Designing a nanobody against a Nocardioides immunity protein

The target is a contact-dependent growth inhibition system immunity protein from Nocardioides: MLEDRYPALWHFLGAYLHQDWRDQYSSPQEALLDLLDGDPEEAPALIDEIDDLTTSASTEELDDLIVELGSFYRPSRDGRDAREWLNELRGLTANAIRASSRGEGRERN

The starting nanobody, numbered sequentially along its chain, is: QVQLQESGGGSVQAGGSLTLSCAASGYPLPIVSIGWFRQAPGKENEGVAAIIYGLGIATYADSVKGRFTISRDNAKDTVYLRMNSLKPEDTAIYYCASRLRRPNRGGREQYWGQGTQVTVSS

This is the structural model for those sequences.
Amino acid sequence: MLEDRYPALWHFLGAYLHQDWRDQYSSPQEALLDLLDGDPEEAPALIDEIDDLTTSASTEELDDLIVELGSFYRPSRDGRDAREWLNELRGLTANAIRASSRGEGRERN
Amino acid sequence: QVQLQESGGGSVQAGGSLTLSCAASGYPLPIVSIGWFRQAPGKENEGVAAIIYGLGIATYADSVKGRFTISRDNAKDTVYLRMNSLKPEDTAIYYCASRLRRPNRGGREQYWGQGTQVTVSS
């Protein structure tokens, strides 16, 4: 099952890019940051899973795999290359890790 | 409940600039993010930009990247949208929206302002 191999992606894509996500978020990037603000411990897994997914599939396969992982957002609908889109999310996740560790991060206690 | 008051809308010629403000008050839960959406006549609502309070990171729709900047005044609960290089296509009612911290993952409490008109003439 894809969700067994990609549990963090499945959580983000399925729970945050749900059927009505456009009513909550101005962009998929905002939805990702919402996840990372609330669950910063998922960030390393997201990076690893994006790396694994993008090295294991073609760009055309990636567009469909994003939807199979539960997303109601499809990058090709916005004219976005799915590989480029996933790498943008990877970069944003890395940014969120750095932001959390520089004193703008959440107090965990 | 959150009260959101937008201000700063108006009319401007193409190439001009405007800055919108969204003042937030009255929240029963901490604010997680404030974002801007817009709706042009005959079009669906469109996301524009957002800022996540805890991370301090901003995001933008592709159509406004490089032209719009969202920022937050940490001393006030006010978020700004600086709009430069405005185009007639940016003409819309602009709404700010806030999302509040939820006790679990799932649905969000989300509050909307009343909107402010931005008109860009050629």
């Amino acid at each position: 099952m894809l969700e067994d191999r990609y549990p963090a992606l499945w959580h983000f894509l399925g729970a945050y890019l749900h059927q009505d996500w456009r009513d909550q978020y101005s962009s998929p990037q905002e939805a990702l940051l919402d996840l990372l603000d609330g669950d910063p411990e998922e960030a390393p897994a997201l990076i690893d899973e994006i790396d694994d997914l993008t090295t294991s599939a073609s760009t055309e396969e990636l567009d469909d795999l994003i939807v199979e992982l539960g997303s109601f957002y499809r990058p090709s609908r916005d004219g976005r290359d799915a590989r480029e889109w996933l790498n943008e999310l990877r970069g944003l996740t890395a940014n969120a890790i750095r932001a959390s560790s520089r004193g703008e991060g959440r107090e965990r206690n | 409940q959150v009260q959101l008051q937008e201000s700063g809308g108006g009319s401007v010629q193409a190439g001009g600039s405007l800055t919108l403000s969204c003042a937030a008050s009255g929240y029963p839960l901490p604010i997680v993010s404030i974002g801007w959406f817009r709706q042009a006549p005959g079009k669906e609502n469109e996301g524009v930009a957002a800022i996540i309070y805890g991370l301090g990171i901003a995001t933008y729709a592709d159509s406004v990247k490089g032209r719009f900047t969202i920022s937050r005044d940490n001393a006030k609960d006010t978020v700004y949208l600086r709009m430069n290089s405005l185009k007639p296509e940016d003409t819309a009612i602009y709404y700010c929206a806030s999302r509040l911290r939820r006790p679990n993952r799932g649905g969000r409490e989300q509050y909307w302002g009343q909107g402010t008109q931005v008109t860009v003439s050629s």

Every structure and every effect on binding described here comes from computation, not from experiment.

S33R, in CDR1, is predicted to be strongly unfavorable for binding. The binder's S33 hydrogen bonds to target E30, whereas the mutant cannot be placed on the target with confidence. Arginine would complement the glutamate's charge, but is probably too long for a space that suits serine.

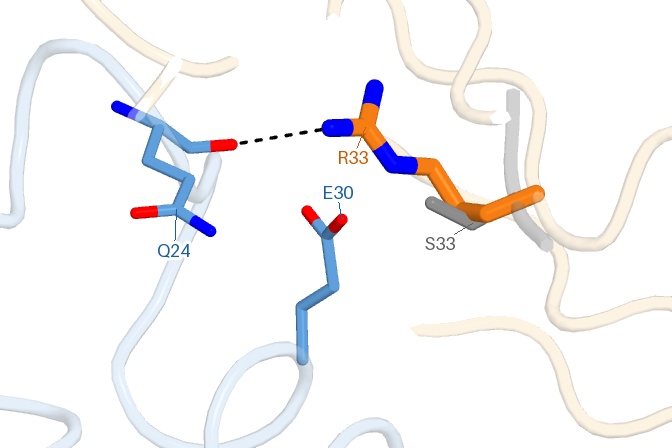
S33R near target Q24 and E30, with the old side chain gray, the new one orange and target residues blue. Throughout, dashed lines are the polar contacts of just the one model drawn; the text follows the consensus of the predictions, so the two can differ.

The G56L mutant is dropped, as it is predicted to bind worse. Neither glycine nor leucine at this CDR2 position keeps a contact with the target, so contacts do not explain the loss. The loop may need a backbone shape that glycine adopts most easily.

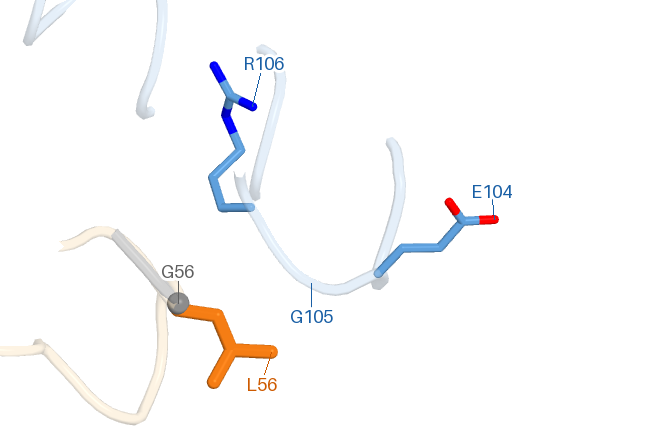
G56L with target E104, G105 and R106.

With I52Y, the predicted affinity falls sharply. The binder's I52, in CDR2, rests against target L33 and D37, and with tyrosine no reliable complex emerges. The long phenolic side chain may not fit against this helix.

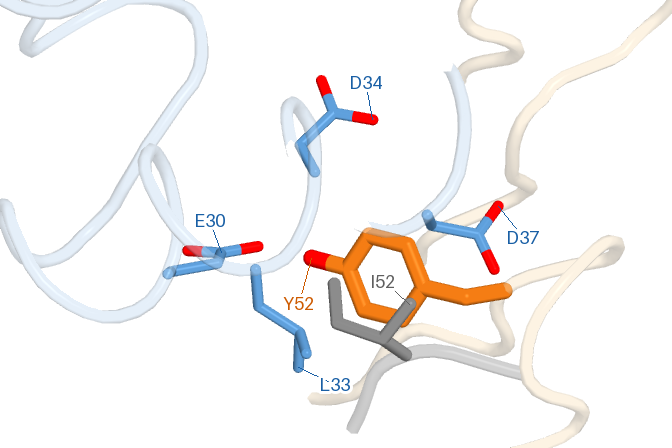
I52Y with target E30, L33, D34 and D37.

S33D+R105K is expected to leave the binder much less able to bind, and its docking is uncertain. The binder's R105, in CDR3, had no lasting target contact, while S33D replaces the hydrogen bond donor to target E30 with a like charge. That makes aspartate the likelier cause, though the two mutations are not separated.

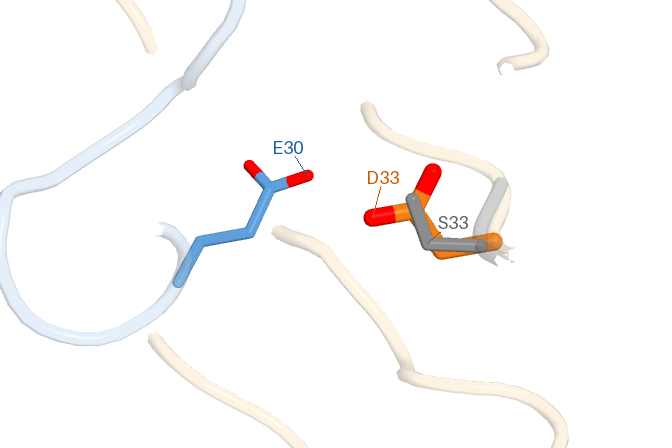
S33D with target E30.

After I52T+G56N, the computed affinity is lower. Threonine keeps the contact with target L33 but loses D37, asparagine only grazes target R106, and the binder shifts on the target. Reduced packing and the loss of glycine could both contribute.

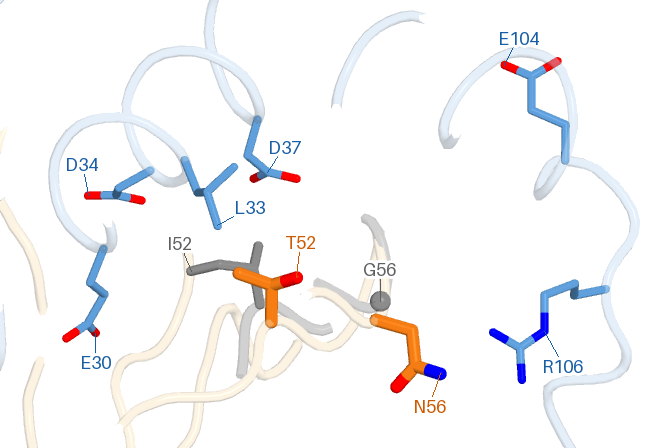
I52T+G56N with target E30, L33, D34, D37, E104 and R106.

T59K is predicted to strongly disfavor complex formation. The binder's T59, in CDR2, lies against target Q29 and L33, and the lysine mutant has no dependable binding orientation. A long, charged side chain seems poorly suited to this close, partly nonpolar contact.

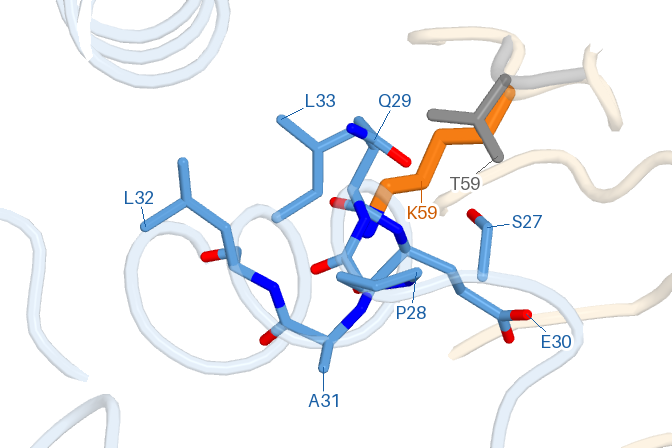
T59K laid onto the earlier design's pose, with target residues S27 through L33.

G56I+R99K is unfavorable for modelled binding. In CDR3, the binder's R99 hydrogen bonds to the backbone of target Q24, leans on Y25 and forms salt bridges with E30 and D34. Lysine retains most of this but loses D34, perhaps because its single amino group spans less than a guanidinium. Isoleucine makes no lasting contact, and replacing glycine 56 was already costly alone, so the blame cannot be assigned to lysine.

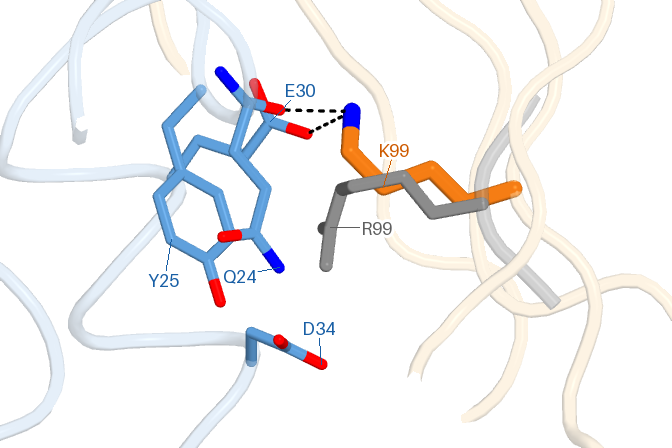
R99K with target Q24, Y25, E30 and D34.

The Q110L mutant is predicted to bind better and becomes the working design. Glutamine at this CDR3 position hydrogen bonds to the backbone of target D23 and packs against Q24. Leucine gives up the hydrogen bond and keeps the packing. Covering the aliphatic part of Q24 is apparently worth more than a polar bond for which water can compete.

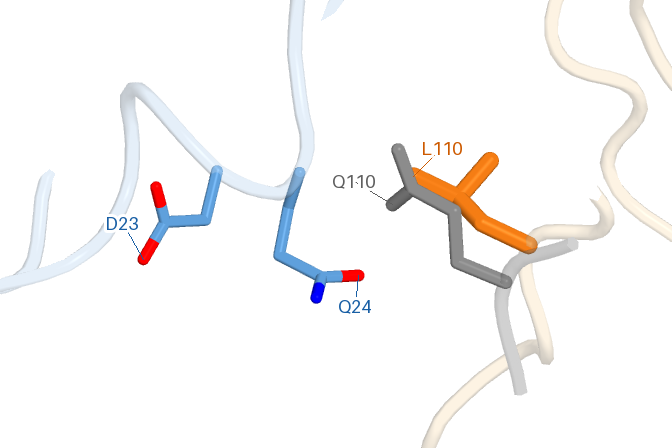
Q110L with target D23 and Q24.

With S33K+R99Y, the expected affinity falls steeply, and no trustworthy complex is found. In the working design, S33 only brushes target E30, while R99 bonds to target Q24, packs against Y25 and pairs with E30. Tyrosine cannot supply that salt bridge, and lysine may crowd position 33.

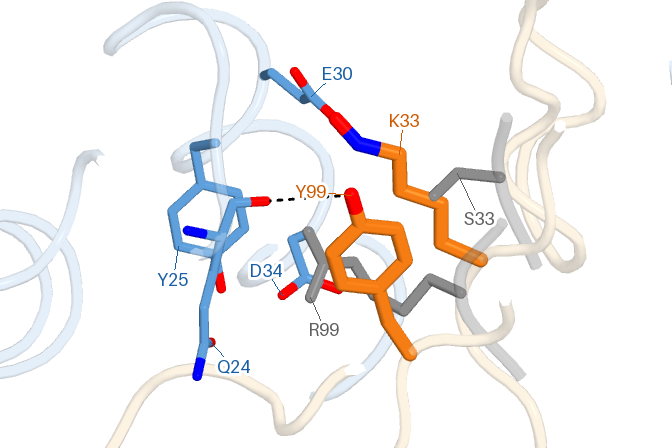
S33K+R99Y with target Q24, Y25, E30 and D34.

I52N is predicted to leave the binder about as able to bind as before. Asparagine makes only light contact with target L33 and D37, and the binder's L55 loses D37. Meanwhile, binder T59 meets target E30 and binder R101 gains a salt bridge with D37, which may offset the lost packing. The working design keeps isoleucine.

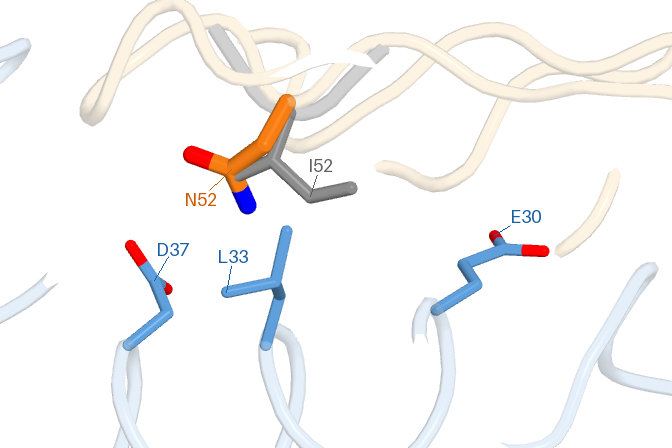
I52N with target E30, L33 and D37.

After L55F+R102I, the modelled affinity is higher, and both mutations enter the working design. Leucine 55, in CDR2, touches target L33, D37 and A96, and phenylalanine extends this to L36 and A99, covering more of a largely nonpolar patch between two helices. The binder's R102 initially bonded to target Y16 and D34, but by now has no stable contact, and isoleucine makes none either. Elsewhere, binder R101 pairs with target D37, while I52 loses D37 and T59 loses L33. The aromatic ring is the plausible source of the gain, although it is not tested alone.

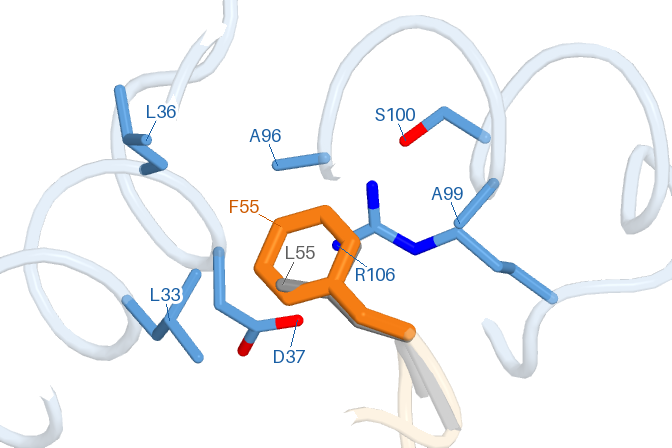
L55F with target L33, L36, D37, A96, A99, S100 and R106.

G54K likely leaves complex formation essentially unaffected in the model and is not retained. Glycine at this CDR2 position skims target D37 and R106, whereas lysine packs against D37 and hydrogen bonds to its backbone. The added contacts may only repay the cost of ordering a flexible side chain.

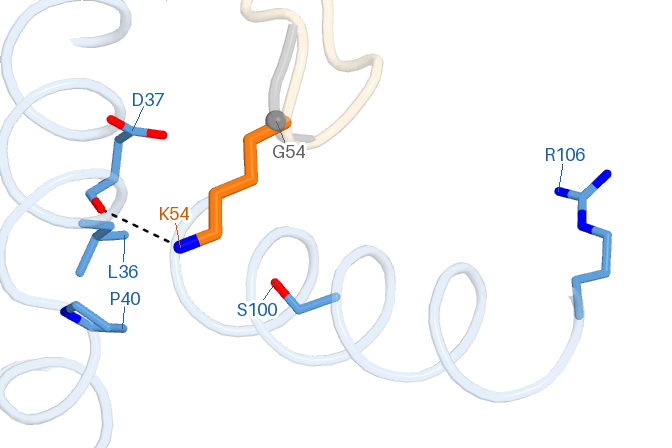
G54K with target L36, D37, P40, S100 and R106.

S33Q+I57M+R108Q is computed to be highly unfavorable for binding, and the mutant's placement is unresolved. It enlarges the serine beside target E30, replaces the CDR2 isoleucine that packs against target L33, N95 and A96, and removes the CDR3 arginine paired with target D34 and D37. Any of these could matter, though every mutant that replaces S33 has lost a well-defined complex.

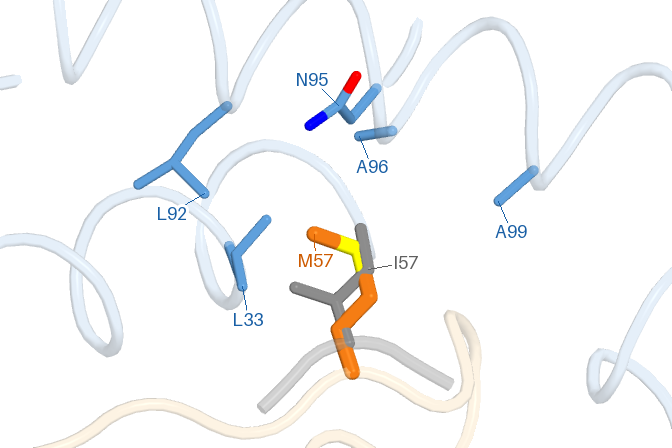
I57M with target L33, L92, N95, A96 and A99.

The V32H+R101Y mutant is predicted to bind worse and is set aside. In CDR1, histidine turns valine's faint contacts with target D34 and D37 into packing and a hydrogen bond with D34. In CDR3, tyrosine packs against and hydrogen bonds to target D37, replacing arginine's salt bridge. Neutral bonds seem not to make up for the charge pair, even though a possible repulsion from target R106 also disappears.

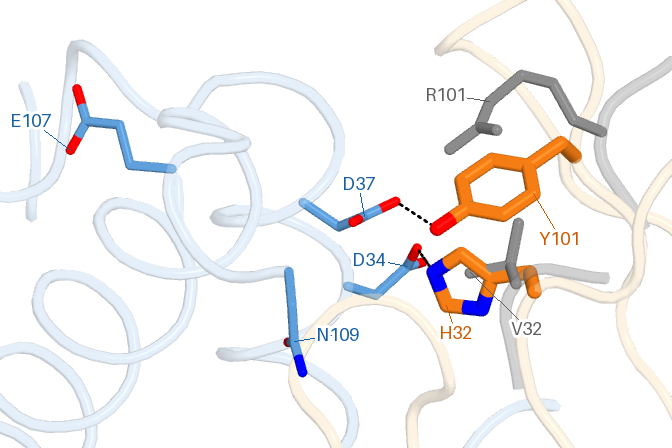
V32H+R101Y with target D34, D37, E107 and N109.

With F55W+I57V+L110Q, the predicted affinity falls a long way. Tryptophan hydrogen bonds to the backbone of target L33 and reaches R106, but gives up D37 and A99. Valine loses target N95 and A96 and scarcely reaches L33. Glutamine undoes the earlier favorable mutation, trading packing on target Q24 for the bond to D23. The binder's R99 also leaves target Q24 and E30 for D34. Several new hydrogen bonds appear, but they evidently do not compensate for the poorer packing.

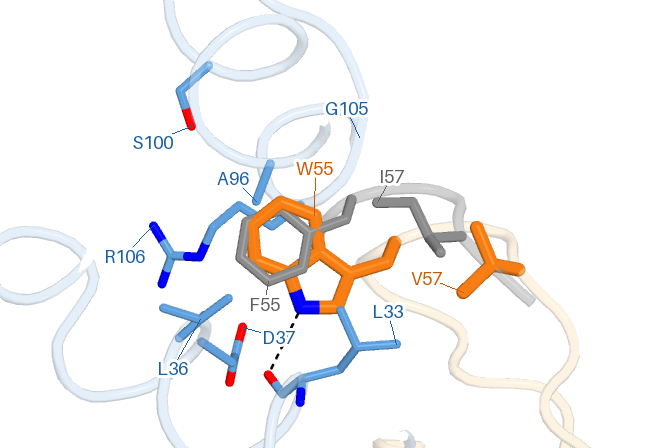
F55W+I57V with target L33, L36, D37, A96, S100, G105 and R106.

G54K+G106R is expected to leave the binder's ability to bind about unchanged, so the working design stands. Lysine again engages target D37. In CDR3, where glycine had no persistent contact, arginine bonds to the backbone of target G38 and forms a salt bridge with D39. These interactions may be too exposed to solvent to add much.

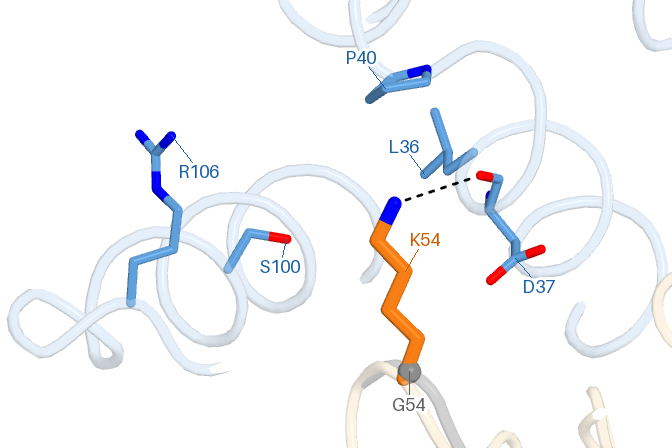
G54K with target L36, D37, P40, S100 and R106.

After R108N+L110H, the computed affinity is lower. The binder's R108 formed salt bridges with target D34 and D37, while the short, neutral asparagine hardly reaches D34. Histidine still packs against target Q24. Binder R99 picks up D34 but loses its bond to the Q24 backbone. The missing positive charge is a reasonable explanation, although the more polar residue at 110 may contribute.

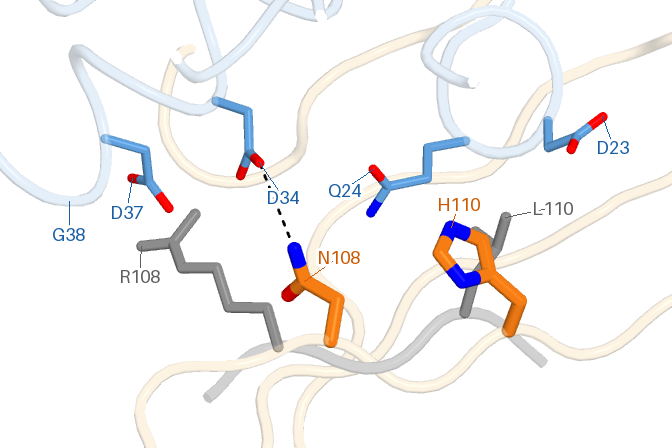
R108N+L110H with target D23, Q24, D34, D37 and G38.

P30R+I52H+G54K is predicted to favor complex formation, and all three mutations join the working design. Histidine, a smaller ring than tyrosine, packs against target L33 and D37, where isoleucine had come to touch only L33. Lysine now forms a salt bridge with D37, and binder I57 gains contact with target L92. In CDR1, arginine replaces a proline that had no regular contact, and only glances off the target's R108. Since G54K alone was neutral, the gain presumably depends on one or both of its companions.

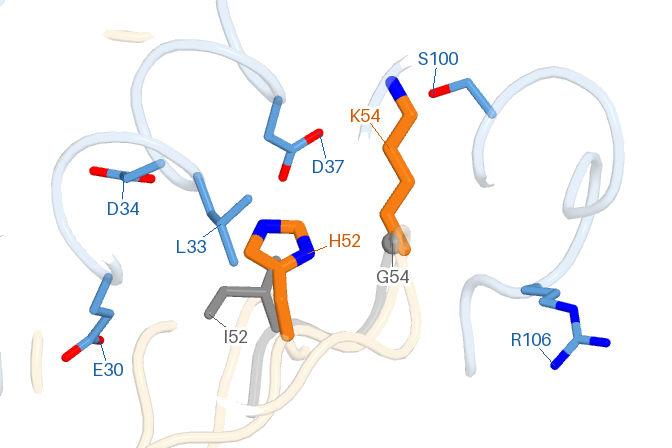
I52H+G54K with target E30, L33, D34, D37, S100 and R106.

L100R is neutral for predicted binding and is not adopted. Neither side chain at this CDR3 position holds a contact with the target, so the added charge seems to find no partner.

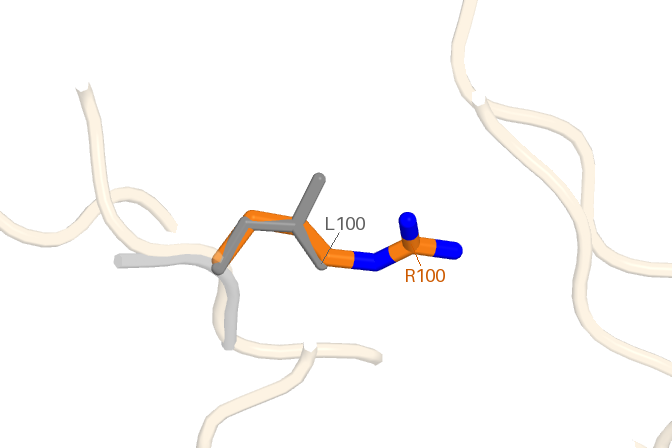
L100R, with no target residue close enough to be drawn.

The best design overall carries P30R+I52H+G54K+L55F+R102I+Q110L. It has a confidently modelled interface and is predicted to bind far better than the starting nanobody.

Its sequence is: QVQLQESGGGSVQAGGSLTLSCAASGYPLRIVSIGWFRQAPGKENEGVAAIHYKFGIATYADSVKGRFTISRDNAKDTVYLRMNSLKPEDTAIYYCASRLRIPNRGGRELYWGQGTQVTVSS

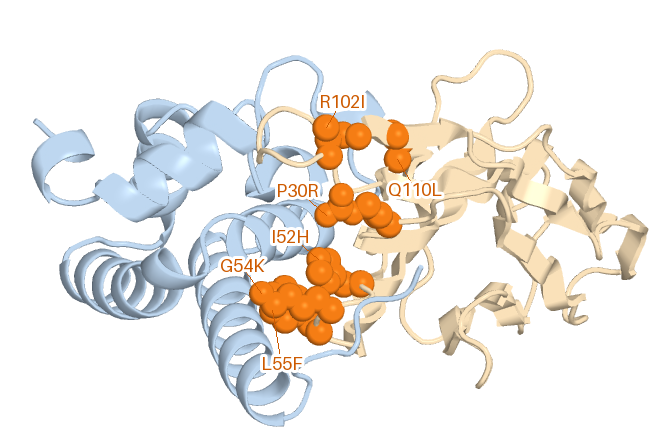
The final complex, with the target pale blue, the binder pale orange and side chains that differ from the start as orange spheres.

The predictions favor a binder that covers the target's nonpolar patch and sets positive charges against the acidic residues beside it. Binder F55 and I57 together cover target L33, L36, L92, A96 and A99, with H52 packing against L33 and D37. Phenylalanine and isoleucine appear well sized here, whereas tryptophan and valine belonged to a much poorer mutant. Among the charges, binder R99 pairs with target E30, binder R108 with D34, and binder K54 and R101 with D37. At one edge, leucine is preferred over glutamine at binder position 110, against target Q24. The framework contributes as well, with binder F37 on target Y25 and S26, and binder D62, K65 and D77 paired with target R80, E88 and R108, respectively, though these positions were never varied.

The predictions also favor keeping the binder's small S33, compact T59 and flexible G56. They argue against tyrosine at position 52 and against removing the arginines at binder positions 99, 101 and 108, although those arginines were only changed in combinations. Extra positive charge at the margins offers little by itself, and even beside an acidic residue it appears useful only where the side chain has room to fit.